# Side-chain replacements in a minibinder against phage antitermination protein Q

The target was phage antitermination protein Q from Moraxella caviae.

Target sequence: MHEELIEWGKWARNNPDKLSYKSQWYEMIMRGNVPSKGGSYQITDEHALRIDCAVARLVRYSALLGRVFCLRYLLRLSERDIARDDFVSGAFNKHRRANRADVREALHKAEGFIASCLTQSA

Starting binder sequence: SIYSEEEKFDFEMMLATVLYRLRRQPGMTEEELNEYRERLLSLFNSGKLEEAKAEMSKIMDEIIANQ

The predicted pose of the binder on its target:
């Protein structure tokens, strides 16, 4: 799953006009990206669009999980940087800052949600 | 909250994008970054979402122009 989601991220950064889900935050993330000649990816447009649909569902299911996922796979932030994010840092426990383990667990949950969406009768 | 969950998520992701892109600009200090953060959050928390978005778009245009 992780490798497939990395390939989805590469596809999204190189194909901003192909996404069926459009929002201002997504456009903001992709603004200024130039398709890379050396950027290769092993995912079809059809499969990438299925993942994109699942990500939109993830965001509606849990804004926290959706945010962590997008920071990881679209902005390519490290788990440490994600833990320090303004809206993630306090999301797991009001009495302490998030750590890498919190982010890793959130990523596993997000990836499981995406996997579940992809195995449904689509 | 005066915002829908979608509006809130949109703003929060846009803010992350702008701040992480600014952090990569040559000479950007943590103090300057915090000034951007506080100004944008102030607009958002005051019910001025469209003004916050316009400011973020302007910042992104400036970042891109300096690439």
């Amino acid at each position: 799953m992780h490798e497939e989601l990395i390939e989805w991220g590469k596809w999204a950064r190189n194909n901003p006009d192909k996404l069926s889900y459009k929002s201002q935050w997504y456009e903001m993330i992709m603004r200024g990206n130039v398709p890379s000649k050396g950027g290769s990816y092993q995912i079809t447009d059809e499969h990438a669009l299925r993942i994109d649909c699942a990500v939109a569902r993830l965001v509606r299911y849990s804004a926290l999980l959706g945010r962590v996922f997008c920071l990881r796979y679209l902005l390519r932030l490290s788990e440490r940087d994600i833990a320090r994010d303004d809206f993630v840092s306090g999301a797991f426990n009001k009495h302490r800052r998030a750590n890498r383990a919190d982010v890793r667990e959130a990523l596993h949950k997000a990836e499981g949600f995406i996997a579940s969406c992809l195995t449904q009768s689509a | 909250s005066i915002y829908s969950e979608e509006e809130k998520f949109d703003f929060e992701m846009m803010l992350a994008t702008v701040l992480y892109r600014l952090r990569r600009q040559p000479g950007m200090t943590e103090e300057e970054l915090n000034e951007y953060r506080e100004r944008l959050l102030s607009l958002f928390n005051s019910g001025k979402l469209e003004e916050a978005k316009a400011e973020m778009s302007k910042i992104m245009d400036e970042i891109i122009a300096n690439q």

All structures and binding outcomes described here came from computation rather than experiment.

## Isoleucine in place of Leu15, tyrosine in place of Ile64, serine in place of Gln67

This design's predicted affinity fell far below that of the starting binder, the initial template. Ile15 still lay against target Phe87, but Tyr64 exchanged target Arg31 and Gly32 for Val34, and Ser67 made no lasting contact. New hydrogen bonds from binder Asp10 to target Tyr21 and Ser23 evidently did not compensate, and the template was kept.

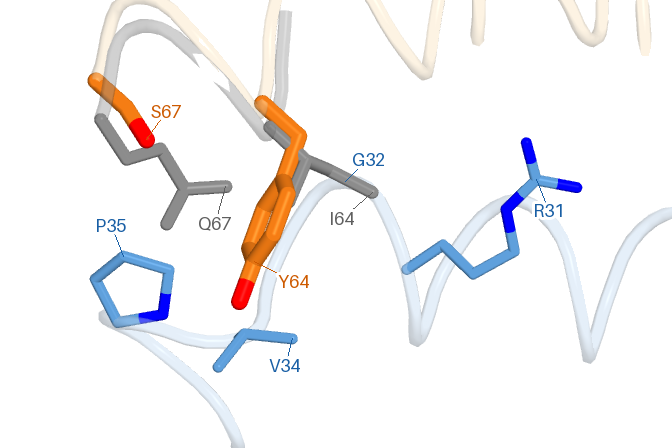
Tyrosine in place of Ile64 and serine in place of Gln67, with old side chains gray, new ones orange, and target Arg31, Gly32 and Val34 blue. Throughout, dashed lines are the polar contacts of just the one model drawn; the text follows the consensus of the predictions, so the two can differ.

## Glutamine in place of Phe9, tyrosine in place of Phe11, arginine in place of Glu12

The binding prediction for these replacements was a gain. In a shifted pose, Gln9 met target Ala63 and Phe87, giving up the phenylalanine's broader packing. Tyr11 made no stable contact, and Arg12 stayed against target Phe87, while the backbone hydrogen bond to target Arg67 passed from binder position 12 to Met13. These contacts did not clearly explain the gain. The design became the template.

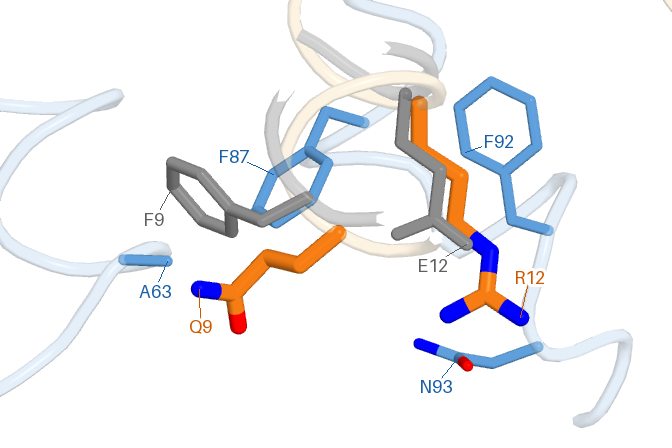
Glutamine in place of Phe9 and arginine in place of Glu12 near target Ala63 and Phe87, with the old binder laid onto the new pose.

## Tyrosine in place of Met13, lysine in place of Leu19, leucine in place of Met56

With these replacements, the binder ended up much weaker in the prediction and could not be placed reliably. Met13 had fitted against target Trp25, Arg67 and Phe87, where a rigid ring may have been harder to accommodate than a flexible chain. The other replacements could also have contributed.

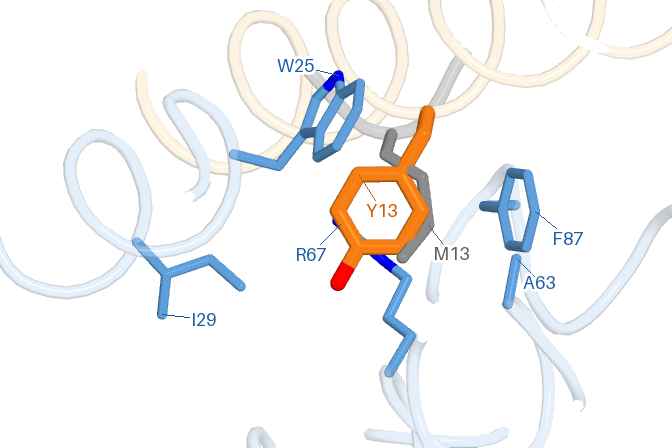
Tyrosine in place of Met13, with target Trp25, Arg67 and Phe87.

## Alanine in place of Met13, serine in place of Tyr20, lysine in place of Arg21

When it came to this set, modelled binding became far worse. Ala13 offered less surface, and Ser20 traded packing against target Leu75 and Leu77 for a hydrogen bond to Asp85. Lys21 bonded to the target backbone at Met28, Ile29 and Arg31. The added polar contacts apparently could not make up for lost hydrophobic packing.

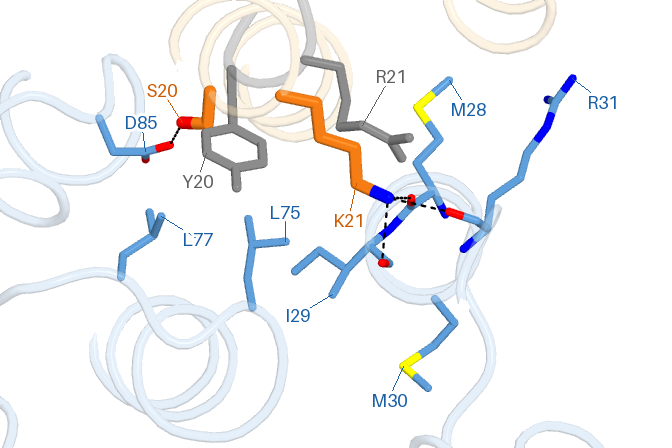
Lysine in place of Arg21 and serine in place of Tyr20, with target Met28, Arg31, Leu77 and Asp85.

## Histidine in place of Arg12, serine in place of Ala16, leucine in place of Val18

The predicted effect on affinity was detrimental. His12 only grazed target Phe87, against which arginine had rested, and binder Leu19 lost target Asp86. Leu18 preserved the contact with target Met28. The looser packing may have outweighed a new hydrogen bond from Ser16 to the backbone of target Phe87.

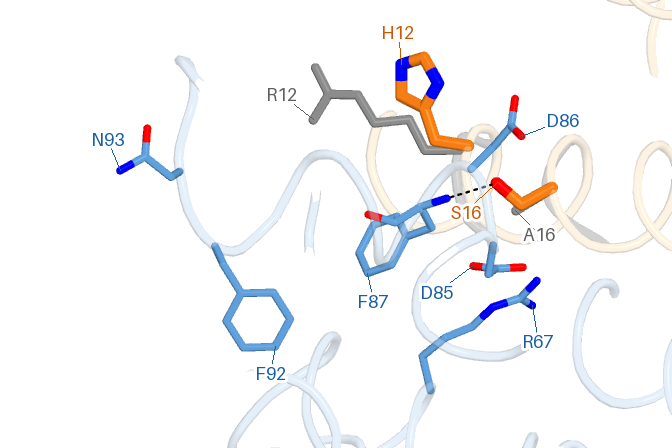
Serine in place of Ala16 and histidine in place of Arg12, with target Asp86 and Phe87.

## Histidine in place of Tyr20, alanine in place of Lys53, valine in place of Ser57

Computed affinity for the target decreased sharply. The pose moved, and His20 reached target Leu77 but no longer Leu75. Ala53 could not supply the lysine's hydrogen bond to target Gln24, while position 57 remained marginal. Weakened contacts on both the first and third binder helices plausibly accounted for the decline.

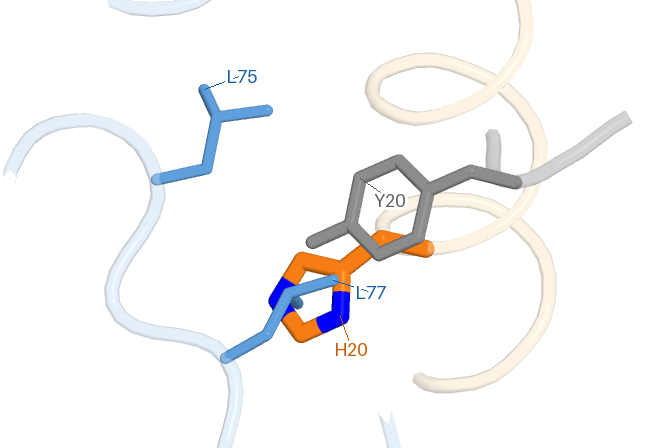
Histidine in place of Tyr20, with target Leu75 and Leu77.

## Tyrosine in place of Arg12, glutamate in place of both Leu15 and Leu19

The prediction for this design was a large loss of binding, and no dependable pose emerged. Leu19 had rested against target Asp86. Removing a positive charge and adding two negative ones may therefore have set the first helix against an acidic part of the target.

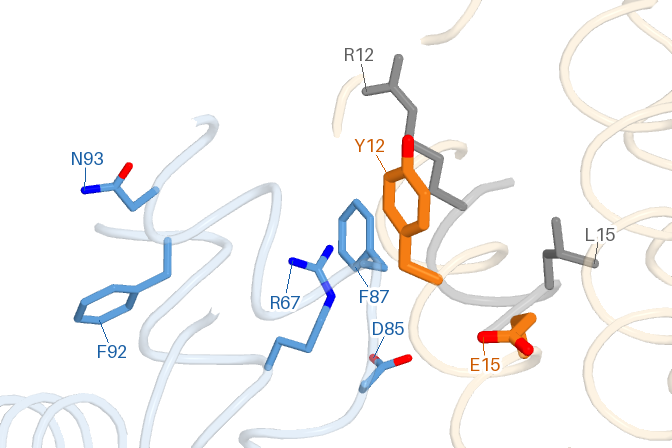
Tyrosine in place of Arg12 and glutamate in place of Leu15, with target Arg67, Asp85 and Phe87.

## Glycine in place of Ala16, valine in place of Thr17, methionine in place of Leu19

These replacements left a far weaker predicted binder, whose position was uncertain. Ala16 had touched target Asp86 and Phe87, and Thr17 had hydrogen-bonded to target Arg67. Glycine tends to destabilize helices and valine lacks threonine's hydroxyl, so either could have contributed.

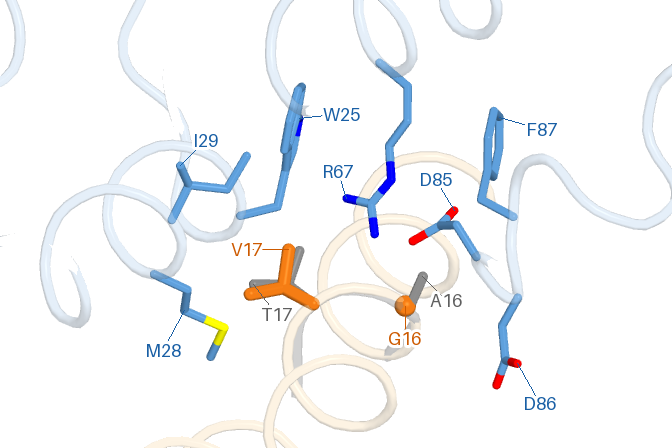
Valine in place of Thr17 and glycine in place of Ala16, with target Ile29, Arg67 and Phe87.

## Asparagine in place of Arg12, glutamate in place of Arg37, arginine in place of Lys53

For this combination, expected binding worsened greatly, with no convincing arrangement of the complex. Arg37, on the binder's second helix, had formed a salt bridge with target Asp86. Reversing its charge probably turned attraction into repulsion, although that replacement was not tested alone.

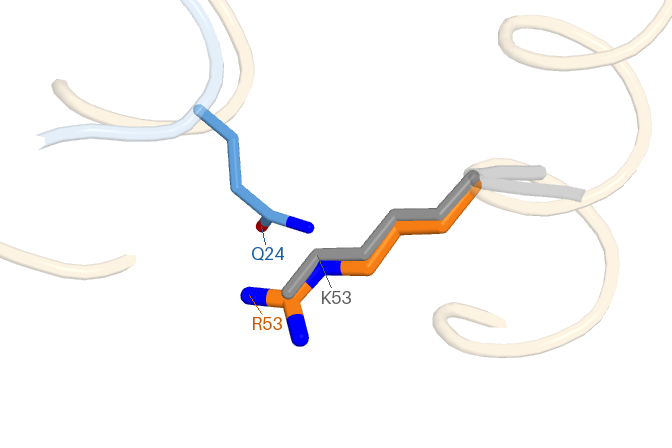
Arginine in place of Lys53 near target Gln24, with the variant laid onto the template's pose.

## Glutamine in place of Arg23, leucine in place of Arg37, glutamate in place of Met56

The effect on computed affinity was strongly detrimental, and the binding mode was unresolved. Both arginines had formed salt bridges with target Asp86, which neutral side chains could not reproduce. Met56 had only brushed target Met28, making the lost charge pairing the more evident explanation.

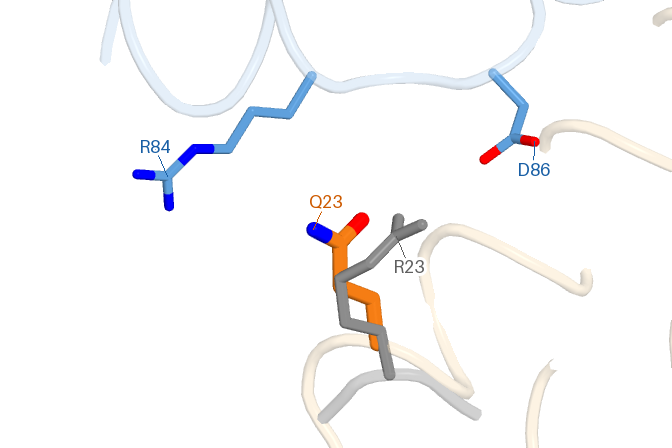
Glutamine in place of Arg23 near target Arg84 and Asp86, with the variant laid onto the template's pose.

## Aspartate in place of Leu15, isoleucine in place of Val18, lysine in place of Arg23

This design's predicted affinity dropped steeply. Ile18 still met target Met28, Lys23 still paired with target Asp86, and position 15 remained without a stable partner. Elsewhere, however, binder Arg37 lost its salt bridge to target Asp86, and binder Met13 its backbone hydrogen bond to target Arg67. The harm may thus have been indirect.

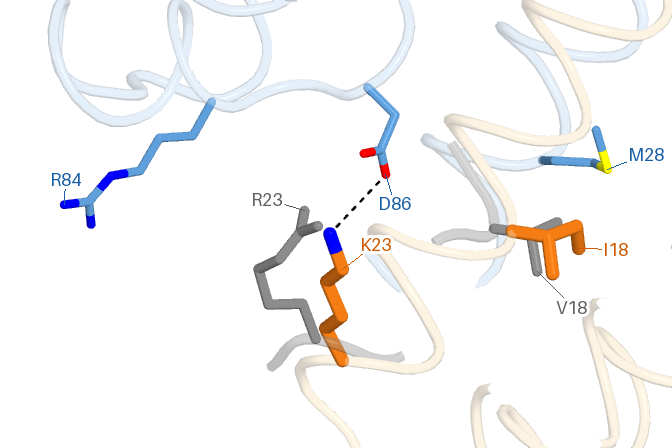
Lysine in place of Arg23 and isoleucine in place of Val18, with target Met28, Arg84 and Asp86.

## Histidine in place of Ala16, tryptophan in place of Arg21, asparagine in place of Arg37

The computed verdict was a heavy loss of binding, without a trustworthy pose. Histidine may have crowded target Asp86 and Phe87, where alanine had fitted. The design also removed the arginines that had bonded to the backbone of target Arg31 and paired with Asp86.

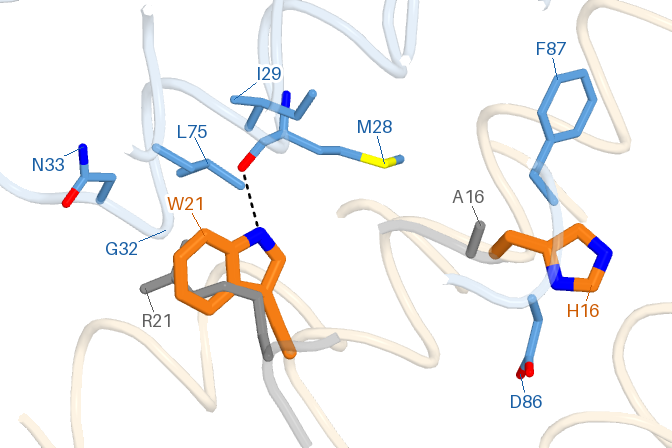
Tryptophan in place of Arg21 and histidine in place of Ala16, with target Ile29, Gly32, Asp86 and Phe87.

## Phenylalanine in place of Leu15, tyrosine in place of Thr17, asparagine in place of Leu41

With these side chains, the binder ended up stronger in the prediction. Phe15 lay against target Asp86 and Phe87, where leucine had made no consistent contact. Tyr17 gave up target Met28 and the hydrogen bond to Arg67 but spanned Ile29, Leu75 and Leu77, while Asn41 scarcely reached the target.

The pose shifted, and binder Gln9 gained hydrogen bonds to target Arg67 and the Ala63 backbone. The two rings probably covered more hydrophobic surface, though no replacement could be credited alone. This design became the template.

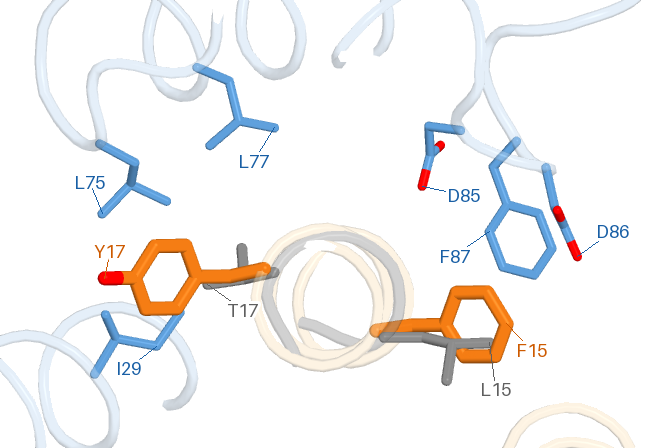
Tyrosine in place of Thr17 and phenylalanine in place of Leu15 near target Ile29, Leu75, Leu77 and Phe87, with the old binder laid onto the new pose.

## Glutamate in place of both Asp10 and Arg12, valine in place of Ile64

As for this design, modelled binding became much worse. Glu12 turned a like-charge approach to target Arg67 into a salt bridge, Glu10 added a hydrogen bond to target Ser23, and Val64 kept target Asn33. However, position 12 lost its packing against target Arg67 and Phe87, and binder Gln9 lost both hydrogen bonds. Those losses seemingly mattered more than the improved charge pairing.

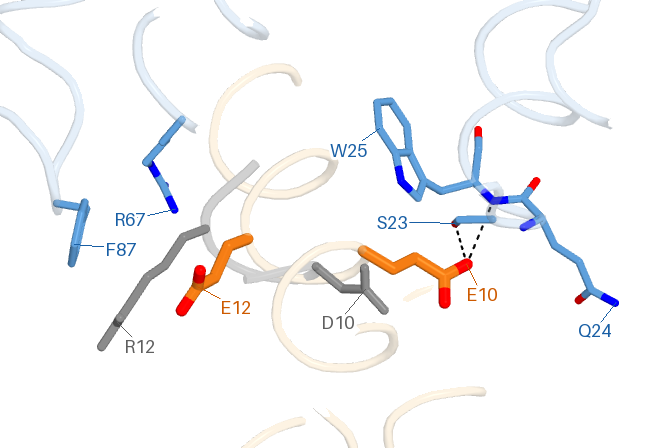
Glutamate in place of Asp10 and Arg12, with target Ser23, Trp25, Arg67 and Phe87.

## Phenylalanine in place of both Met13 and Tyr17, glutamate in place of Ile64

The expected effect on affinity was severely detrimental, and the binder found no well-defined placement. A ring may have fitted poorly where Met13 had lain among target Trp25, Arg67 and Leu71. Its effect could not be separated from the loss of the Tyr17 hydroxyl or the new charge at position 64.

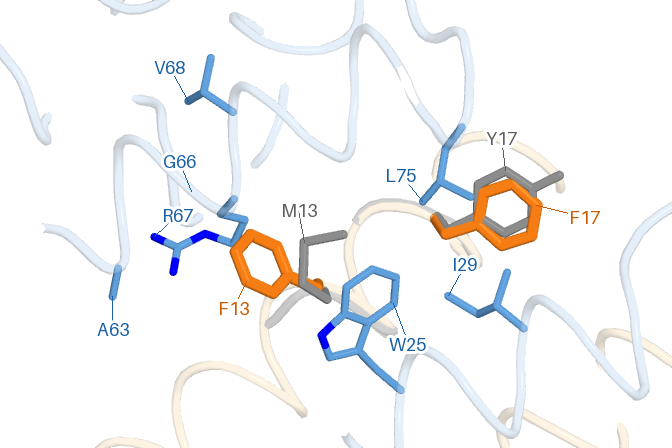
Phenylalanine in place of Met13 and Tyr17 near target Trp25, Ile29, Arg67 and Leu75, with the variant laid onto the template's pose.

## Glutamate in place of Asp10, leucine in place of Phe15, lysine in place of Arg23

Predicted affinity decreased greatly, and the complex could not be modelled with confidence. Two replacements conserved charge, while the other removed the ring that had covered target Asp86 and Phe87. This was consistent with a role for binder Phe15 but did not establish it.

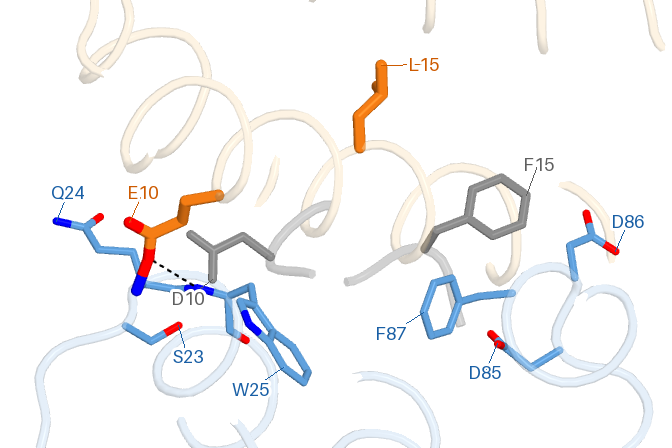
Glutamate in place of Asp10 and leucine in place of Phe15, with target Trp25, Asp86 and Phe87.

## Isoleucine in place of both Tyr11 and Gln67, histidine in place of Asp61

The binding prediction was a large loss. Position 11 left target Phe87 for Gln24, His61 hydrogen-bonded to target Asn33, and position 67 remained unengaged. Binder Gln9 also lost its hold on target Ala63. Disruption along the first helix may have outweighed the polar contacts gained elsewhere, and the template was retained.

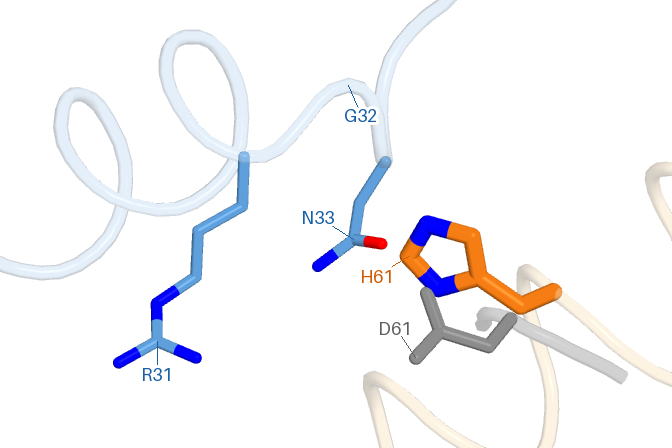
Histidine in place of Asp61, with target Arg31, Gly32 and Asn33.

## The resulting binder and what the predictions favored

The best design combined glutamine in place of Phe9, tyrosine in place of Phe11 and Thr17, arginine in place of Glu12, phenylalanine in place of Leu15 and asparagine in place of Leu41. It was predicted to bind far better than the starting binder, through a confidently modelled interface.

Final binder sequence: SIYSEEEKQDYRMMFAYVLYRLRRQPGMTEEELNEYRERLNSLFNSGKLEEAKAEMSKIMDEIIANQ

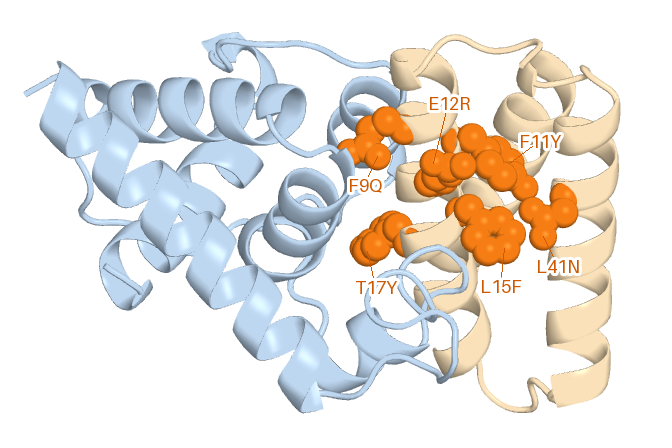
The final complex, with the target pale blue, the binder pale orange and side chains that differ from the start as orange spheres.

Because replacements came in threes, preferences at single positions remained inferences. The predictions favored an interface carried by the binder's first helix, with flexible Met13 against target Trp25, Arg67 and Leu71, Met14 against target Trp25 and Met28, and a small alanine at position 16. Aromatic side chains surrounded this center: Tyr11 and Phe15 met target Phe87, Tyr17 covered target Ile29, Leu75 and Leu77, and Tyr20 met target Leu77 and Asp81.

The favored polar contacts were hydrogen bonds from Gln9 to target Ala63 and Arg67 and from Lys53 to target Gln24, with salt bridges from Arg24 and Arg37 to target Asp81 and Asp86, respectively. Binder Arg12 supplied packing despite its like-charged neighbor.

The predictions disfavored designs that put a ring or alanine at position 13, altered Ala16, shrank Tyr20, removed Arg37 or placed acidic residues at positions 15 and 19. New hydrogen bonds and salt bridges repeatedly failed to rescue designs that had given up established packing.